Biochemist: The target is a bacterial RNA-binding protein, or possibly one domain of it: MVELEKVLLNLVTPMVEEANSLDVRQMPSLNENEIILYVYAKSEDVARLIGRQGSMASALRQMMSIASRIEDKKITIKFETLTL

The starting nanobody, numbered sequentially along its chain, is: QVQLVESGGGLVQAGGSLRLSCAASGFTVSDNIMRWYRQAPGKEREWVAAIRRHGGGTYYADSVKGRFTISRDNAKNTVYLQMNSLKPEDTAVYYCNVDYFISPRRVVQYWGQGTQVTVSA

Predicted starting complex, target first:
């Protein structure tokens, strides 16, 4: 099974200006049909990762489904701003 | 109780080397992003290097790439900064830093008290 934290980290690292603040963590879910991934970055990088009208965030979710070969689970990507 | 204690600073001539240590307690260094920052007199604190959780890699500020190496020893719960080819502009107090996760939405930063590095011309 592909490690989802590393896949998402590799996808988002080229998109950020301050990679030193960037972290990706998979969090537990009570729903076996859901995968929850958190992306932590500074506010300017979070805005970049979400993109206009969420377009970049949607693309990231699609890439995660393809890269993980997961078709029957919902992948949720959440973004949190670090106050550094 | 989360604690970070830096050591290894000192006075060194330009071109020399120093190895800084950051001993951590209250958490596991390999489970967290660990960073080095520095602050020169009259300047803002600036990021120097970072090491990610479990095999996620290392990152460096442009001003130190190729000269500084961040590493960790999981058995000693300690992070290091190997500083080579030191320049007078590297003179600063060096701080160790961690993002500590209380919960997925609550991340708190802890800092050490710093260690002085002075590079003479």

Structural biologist: All the structures and changes in binding here are predicted, not measured.

Biochemist: With the starting design as the template, would you keep or drop N32T in CDR1?

Structural biologist: Either way; predicted binding doesn't shift. Asparagine only grazes the target's R25, and threonine does the same, so little seems to depend on this swap. The template stays.

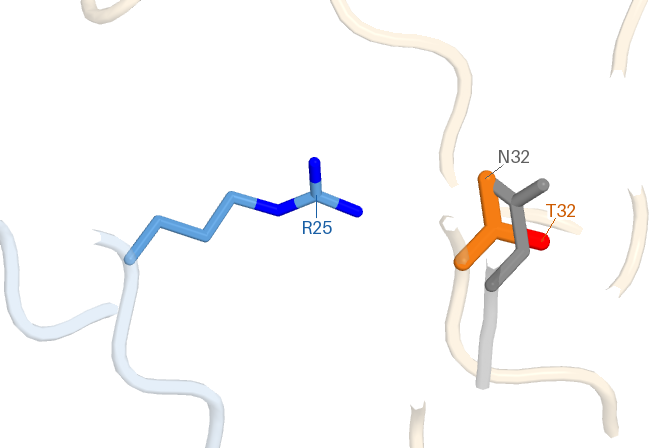
N32T near the target's R25, with the old side chain gray, the new one orange and target residues blue. Only one of the repeated predictions is pictured each time, with dashes for its possible hydrogen bonds; the text goes by what most predictions agree on, which may be fewer bonds.

Biochemist: If we swap in I33A next door, does the binder hold on any differently?

Structural biologist: Yes, it is predicted to lose hold. I33 rests against D23 on a target strand. The mutant can't be placed reliably, but alanine is probably too short to cover that surface. We keep isoleucine.

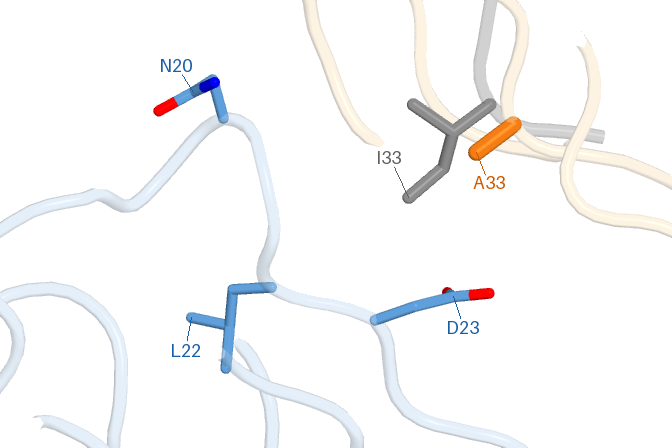
I33A with the target's N20, L22 and D23.

Biochemist: Compare the template with a mutant carrying R52V in CDR2 and P104W in CDR3. Which binds more tightly?

Structural biologist: Neither; they look equivalent in the prediction. R52 lies against the target's L9 and L22 and hydrogen-bonds to the backbone of A19 and L22. The binder's P104 touches the target's M27 and Y38, and its backbone bonds to Y40. Those contacts don't explain a tie after such drastic changes, and the mutant's placement is uncertain. Neither mutation is carried forward.

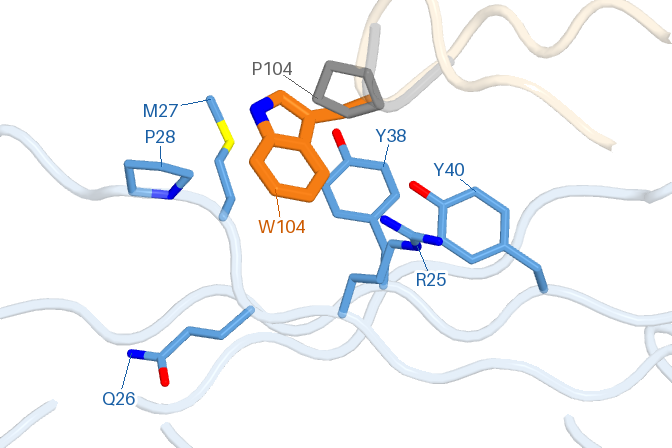
P104W with the target's M27, Y38, Y40 and nearby residues.

Biochemist: Does I33V together with R53K in CDR2 weaken the interaction?

Structural biologist: Yes, the modelled interaction weakens. R53 forms salt bridges with the target's E5 and D23, bonds to the V24 backbone and lies against R25 despite their like charges. Lysine keeps the charge but lacks arginine's broad fan of hydrogen-bond donors, while valine shortens the binder's contact residue at 33. Either could be responsible, and there is no trustworthy structure to consult. Both are dropped.

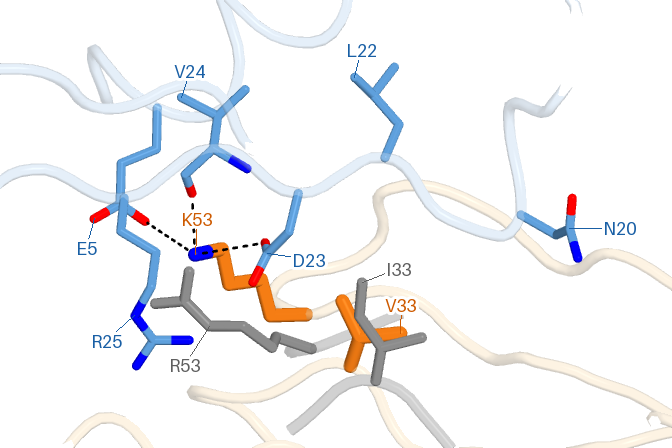
R53K and I33V with the target's E5, D23, V24, R25 and their neighbors.

Biochemist: Is F101W, in CDR3, expected to keep, gain or lose binding?

Structural biologist: It is likely to lose binding. F101 sits against the target's R25 and Y40, and a flat ring suits both arginine and tyrosine. Tryptophan is also aromatic, so I suspect its larger shape fits poorly, though the mutant's geometry is unresolved. Phenylalanine stays.

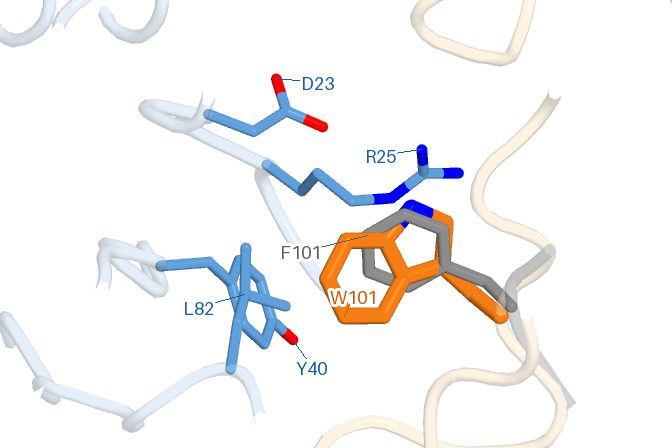
F101W with the target's D23, R25, Y40 and L82.

Biochemist: Classify binding with R35T in CDR1 plus F101E: increased, decreased or unchanged?

Structural biologist: Decreased, by prediction. R35 hydrogen-bonds to the backbone of N20 in a target loop, which threonine may not reach. Glutamate might pair with the target's R25, but gives up the ring beside Y40. With two mutations and no dependable model, I can't divide the blame. We take neither.

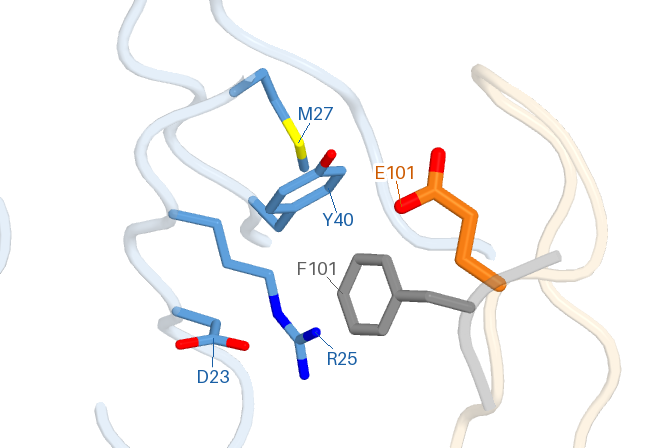
F101E, laid onto the earlier design's pose, with the target's D23, R25, M27 and Y40.

Biochemist: Would you keep or drop R52Y with F101R?

Structural biologist: Drop it; predicted binding suffers. Tyrosine at 52 is unlikely to reproduce arginine's bonds to the target backbone, and arginine at 101 would bring a positive charge near the target's R25. Both are only possibilities, since this mutant finds no convincing position.

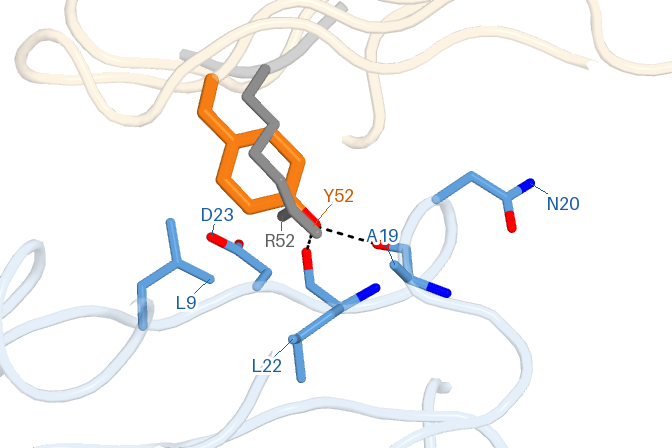
R52Y with the target's L9, A19, N20, L22 and D23.

Biochemist: Does swapping in R105K, in CDR3, change the binder's hold?

Structural biologist: Not really; it is computed to be the same as before. Both positive side chains lean against E80 on a target strand, so either seems adequate. The binder's N32 also picks up a hydrogen bond to the target's R25, with no evident benefit. The template is unchanged.

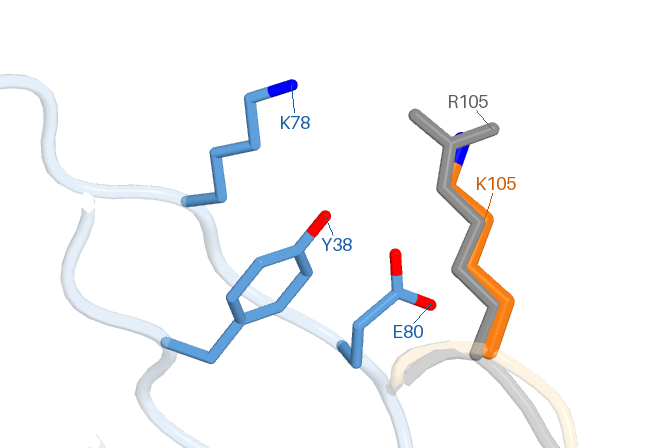
R105K with the target's Y38, K78 and E80.

Biochemist: Which binds more tightly, the CDR3 mutant D99V or the template?

Structural biologist: Neither, in the prediction. D99 just brushes the target's L82, and valine makes no consistent contact. The binder's R35 trades its bond to the target's N20 backbone for one to S21. Removing the charge apparently isn't enough to help, so we leave this mutation out.

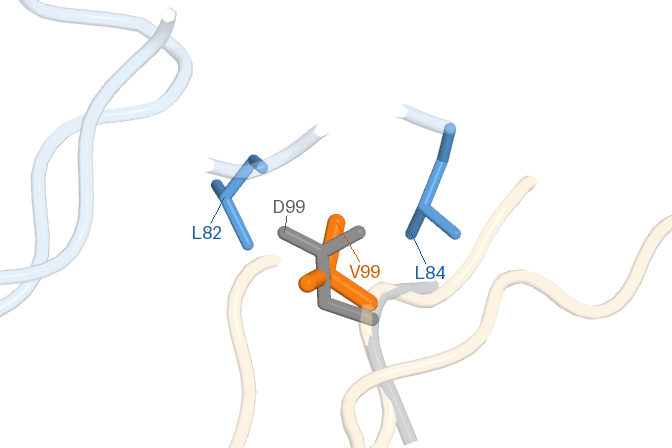
D99V with the target's L82 and L84.

Biochemist: Does R35I weaken the interaction?

Structural biologist: Yes, it is predicted to. Isoleucine's side chain cannot donate the hydrogen bond that arginine makes to the target's N20 backbone. The mutant's orientation is doubtful, but with this mutation standing alone, I infer that a long polar side chain suits that loop. R35 stays.

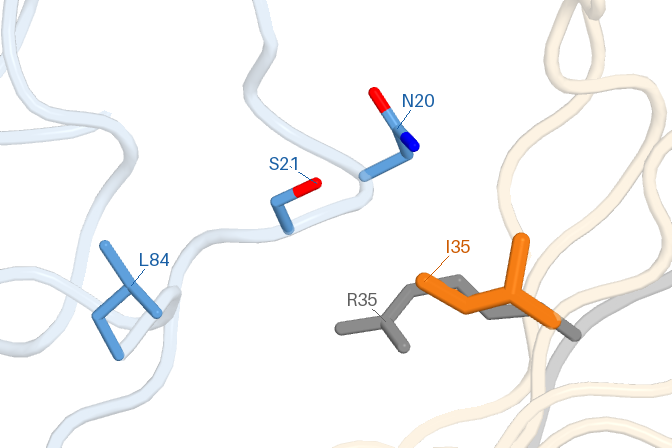
R35I with the target's N20, S21 and L84.

Biochemist: Should D31P in CDR1, combined with F101N, keep, gain or lose binding?

Structural biologist: It is expected to lose binding. The backbone of D31 hydrogen-bonds to the target's R25, and proline could distort that stretch of the binder. Asparagine at 101 offers much less surface to the target's R25 and Y40. No reliable structure emerges to tell these effects apart, and both mutations are discarded.

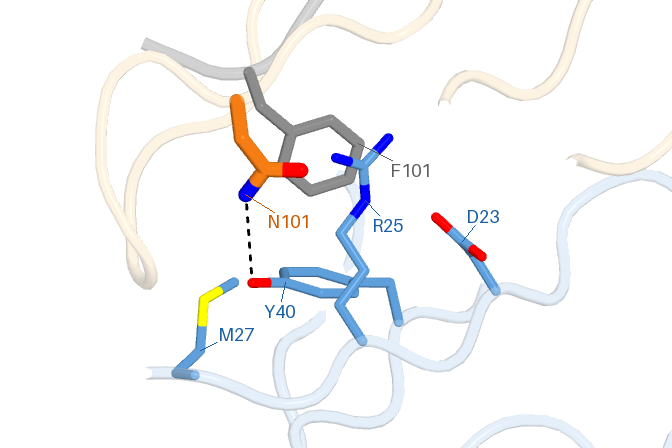
F101N with the target's D23, R25, M27 and Y40.

Biochemist: How would you classify the effect of V107S in CDR3?

Structural biologist: Predicted binding is decreased. V107 nestles against the target's Y40 and L82, a hydrophobic patch. Serine is smaller and polar, so it probably covers the patch poorly, although its actual placement is unclear. We retain valine.

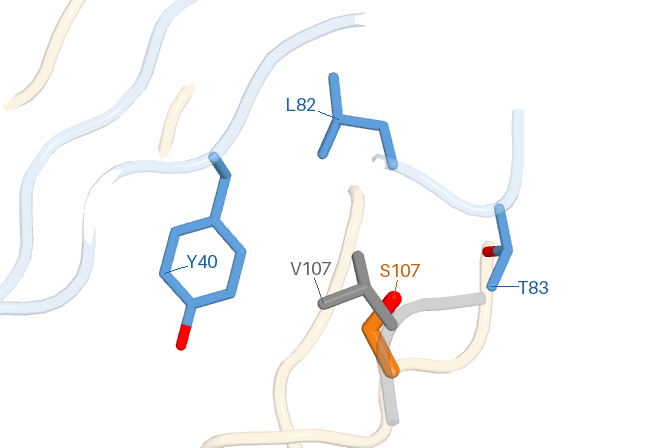
V107S with the target's Y40, L82 and T83.

Biochemist: Would you keep or drop D99L?

Structural biologist: Keep it; predicted binding improves. Where aspartate skimmed the target's L82, leucine settles against S21 and L84. Valine also removed the charge without helping, so leucine's extra reach probably matters. The binder's R35 now lies against the target's N20 and bonds to its side chain and to S21, in place of the N20 backbone, while the binder's P104 loses contact with the target's Y38. This mutant becomes the template.

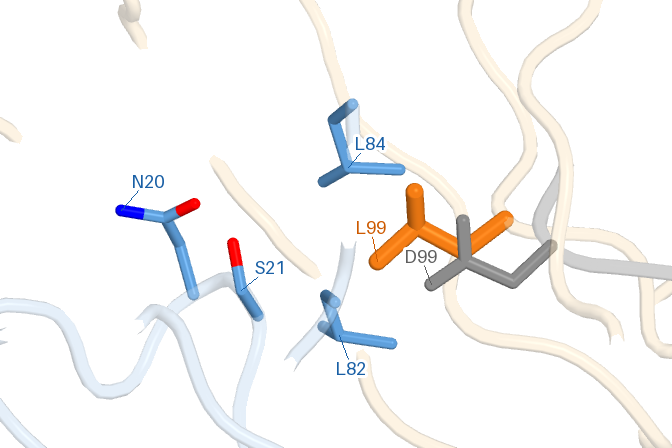
D99L with the target's N20, S21, L82 and L84.

Biochemist: If we add P104V, does the binder hold on any differently?

Structural biologist: Yes, it is predicted to hold on better. In the template, proline touches the target's M27 and makes a backbone hydrogen bond to Y40. Valine keeps both and restores contact with the target's Y38. Its branched, nonpolar side chain may fit between methionine and tyrosine more snugly. The template now carries D99L and P104V.

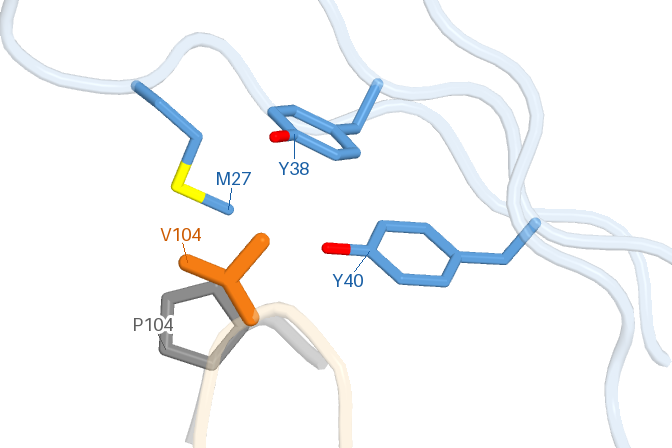
P104V with the target's M27, Y38 and Y40.

Biochemist: Compare I33A plus F101Y with that template. Which binds more tightly?

Structural biologist: The template does, as modelled. I33 touches the target's S21 and D23, whereas alanine makes no lasting contact. Y101 keeps phenylalanine's contacts with the target's R25 and Y40 and turns a simple contact with D23 into a hydrogen bond, but the binder's R53 loses its salt bridge to that aspartate. The binder's R35 also slips back to bonding the target's N20 backbone. Since I33A was unfavorable alone, I can't pin the loss on tyrosine. Neither is kept.

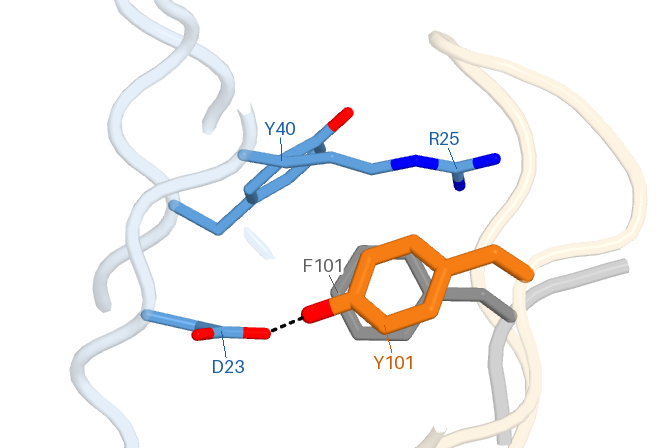
F101Y with the target's D23, R25 and Y40.

Biochemist: Does R52Y with R53I weaken the interaction?

Structural biologist: Yes, and the predicted loss is large. In this template R52 bonds to T13 on the target's helix as well as to the A19 and L22 backbone, and R53 bridges the target's E5 and D23. The mutant's arrangement is uncertain, but removing both arginines plausibly dismantles this polar network. Their separate shares are unknown, and both stay.

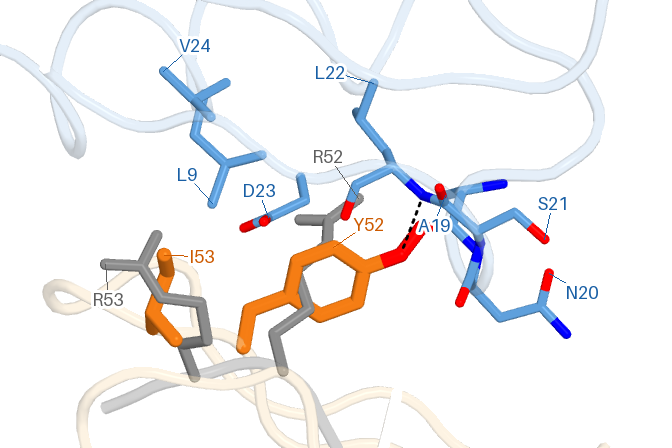
R52Y and R53I with the target's L9, A19, L22, D23, V24 and their neighbors.

Biochemist: Is Y59L in CDR2, together with V107I, expected to keep, gain or lose binding?

Structural biologist: It is expected to gain a great deal. Y59 touches the target's T13 and A19, and leucine keeps only A19. I107 meets the target's Y40 and L82 as valine did, perhaps filling the patch better, which would fit the loss with serine. Elsewhere, the binder's H54 gains a backbone-to-backbone bond with the target's M1, and F101 reaches the target's M27, while R52 gives up its bond to the target's L22 backbone. These shifts don't fully explain so large a gain, and neither mutation can be credited alone. Both are kept.

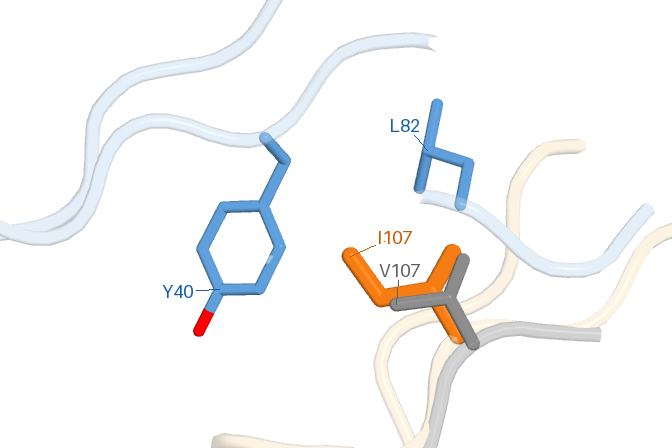
V107I with the target's Y40 and L82.

Biochemist: Which design is best overall?

Structural biologist: That last mutant, carrying Y59L, D99L, P104V and V107I. Its interface is confidently modelled, and it is predicted to bind far better than the start.

Its sequence is: QVQLVESGGGLVQAGGSLRLSCAASGFTVSDNIMRWYRQAPGKEREWVAAIRRHGGGTLYADSVKGRFTISRDNAKNTVYLQMNSLKPEDTAVYYCNVLYFISVRRIVQYWGQGTQVTVSA

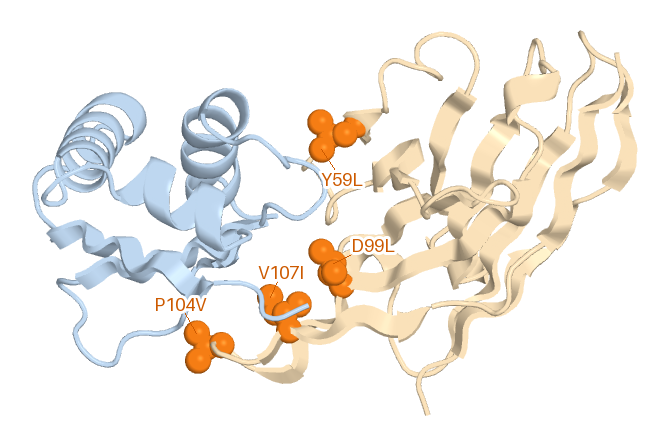
The final complex, with the target pale blue, the binder pale orange and side chains that differ from the start as orange spheres.

Biochemist: What does this target want from a binder?

Structural biologist: The predictions favor well-fitted nonpolar side chains in CDR3: leucine at 99 against the target's S21 and L84, phenylalanine at 101 against R25, M27 and Y40, and valine at 104 against M27 and Y38. Isoleucine at 107, over the target's Y40 and L82, is favored together with leucine at 59, beside A19.

In CDR1 and CDR2, they favor isoleucine at 33 against the target's D23, and arginines at 35 for the N20 loop and at 53 for E5 and D23, though 53 never changes alone. Arginine at 52 bonds to the target's T13 and A19, but its case is weaker, since one double mutant lacking it ties with its template. Positions 32 and 105 tolerate the conservative swaps tried.

The predictions argue against alanine at 33, isoleucine at 35, serine at 107 and replacing both CDR2 arginines at once. They also discourage simply adding bulk: tryptophan at 101 fares worse, and no mutant that gives up that phenylalanine matches its template.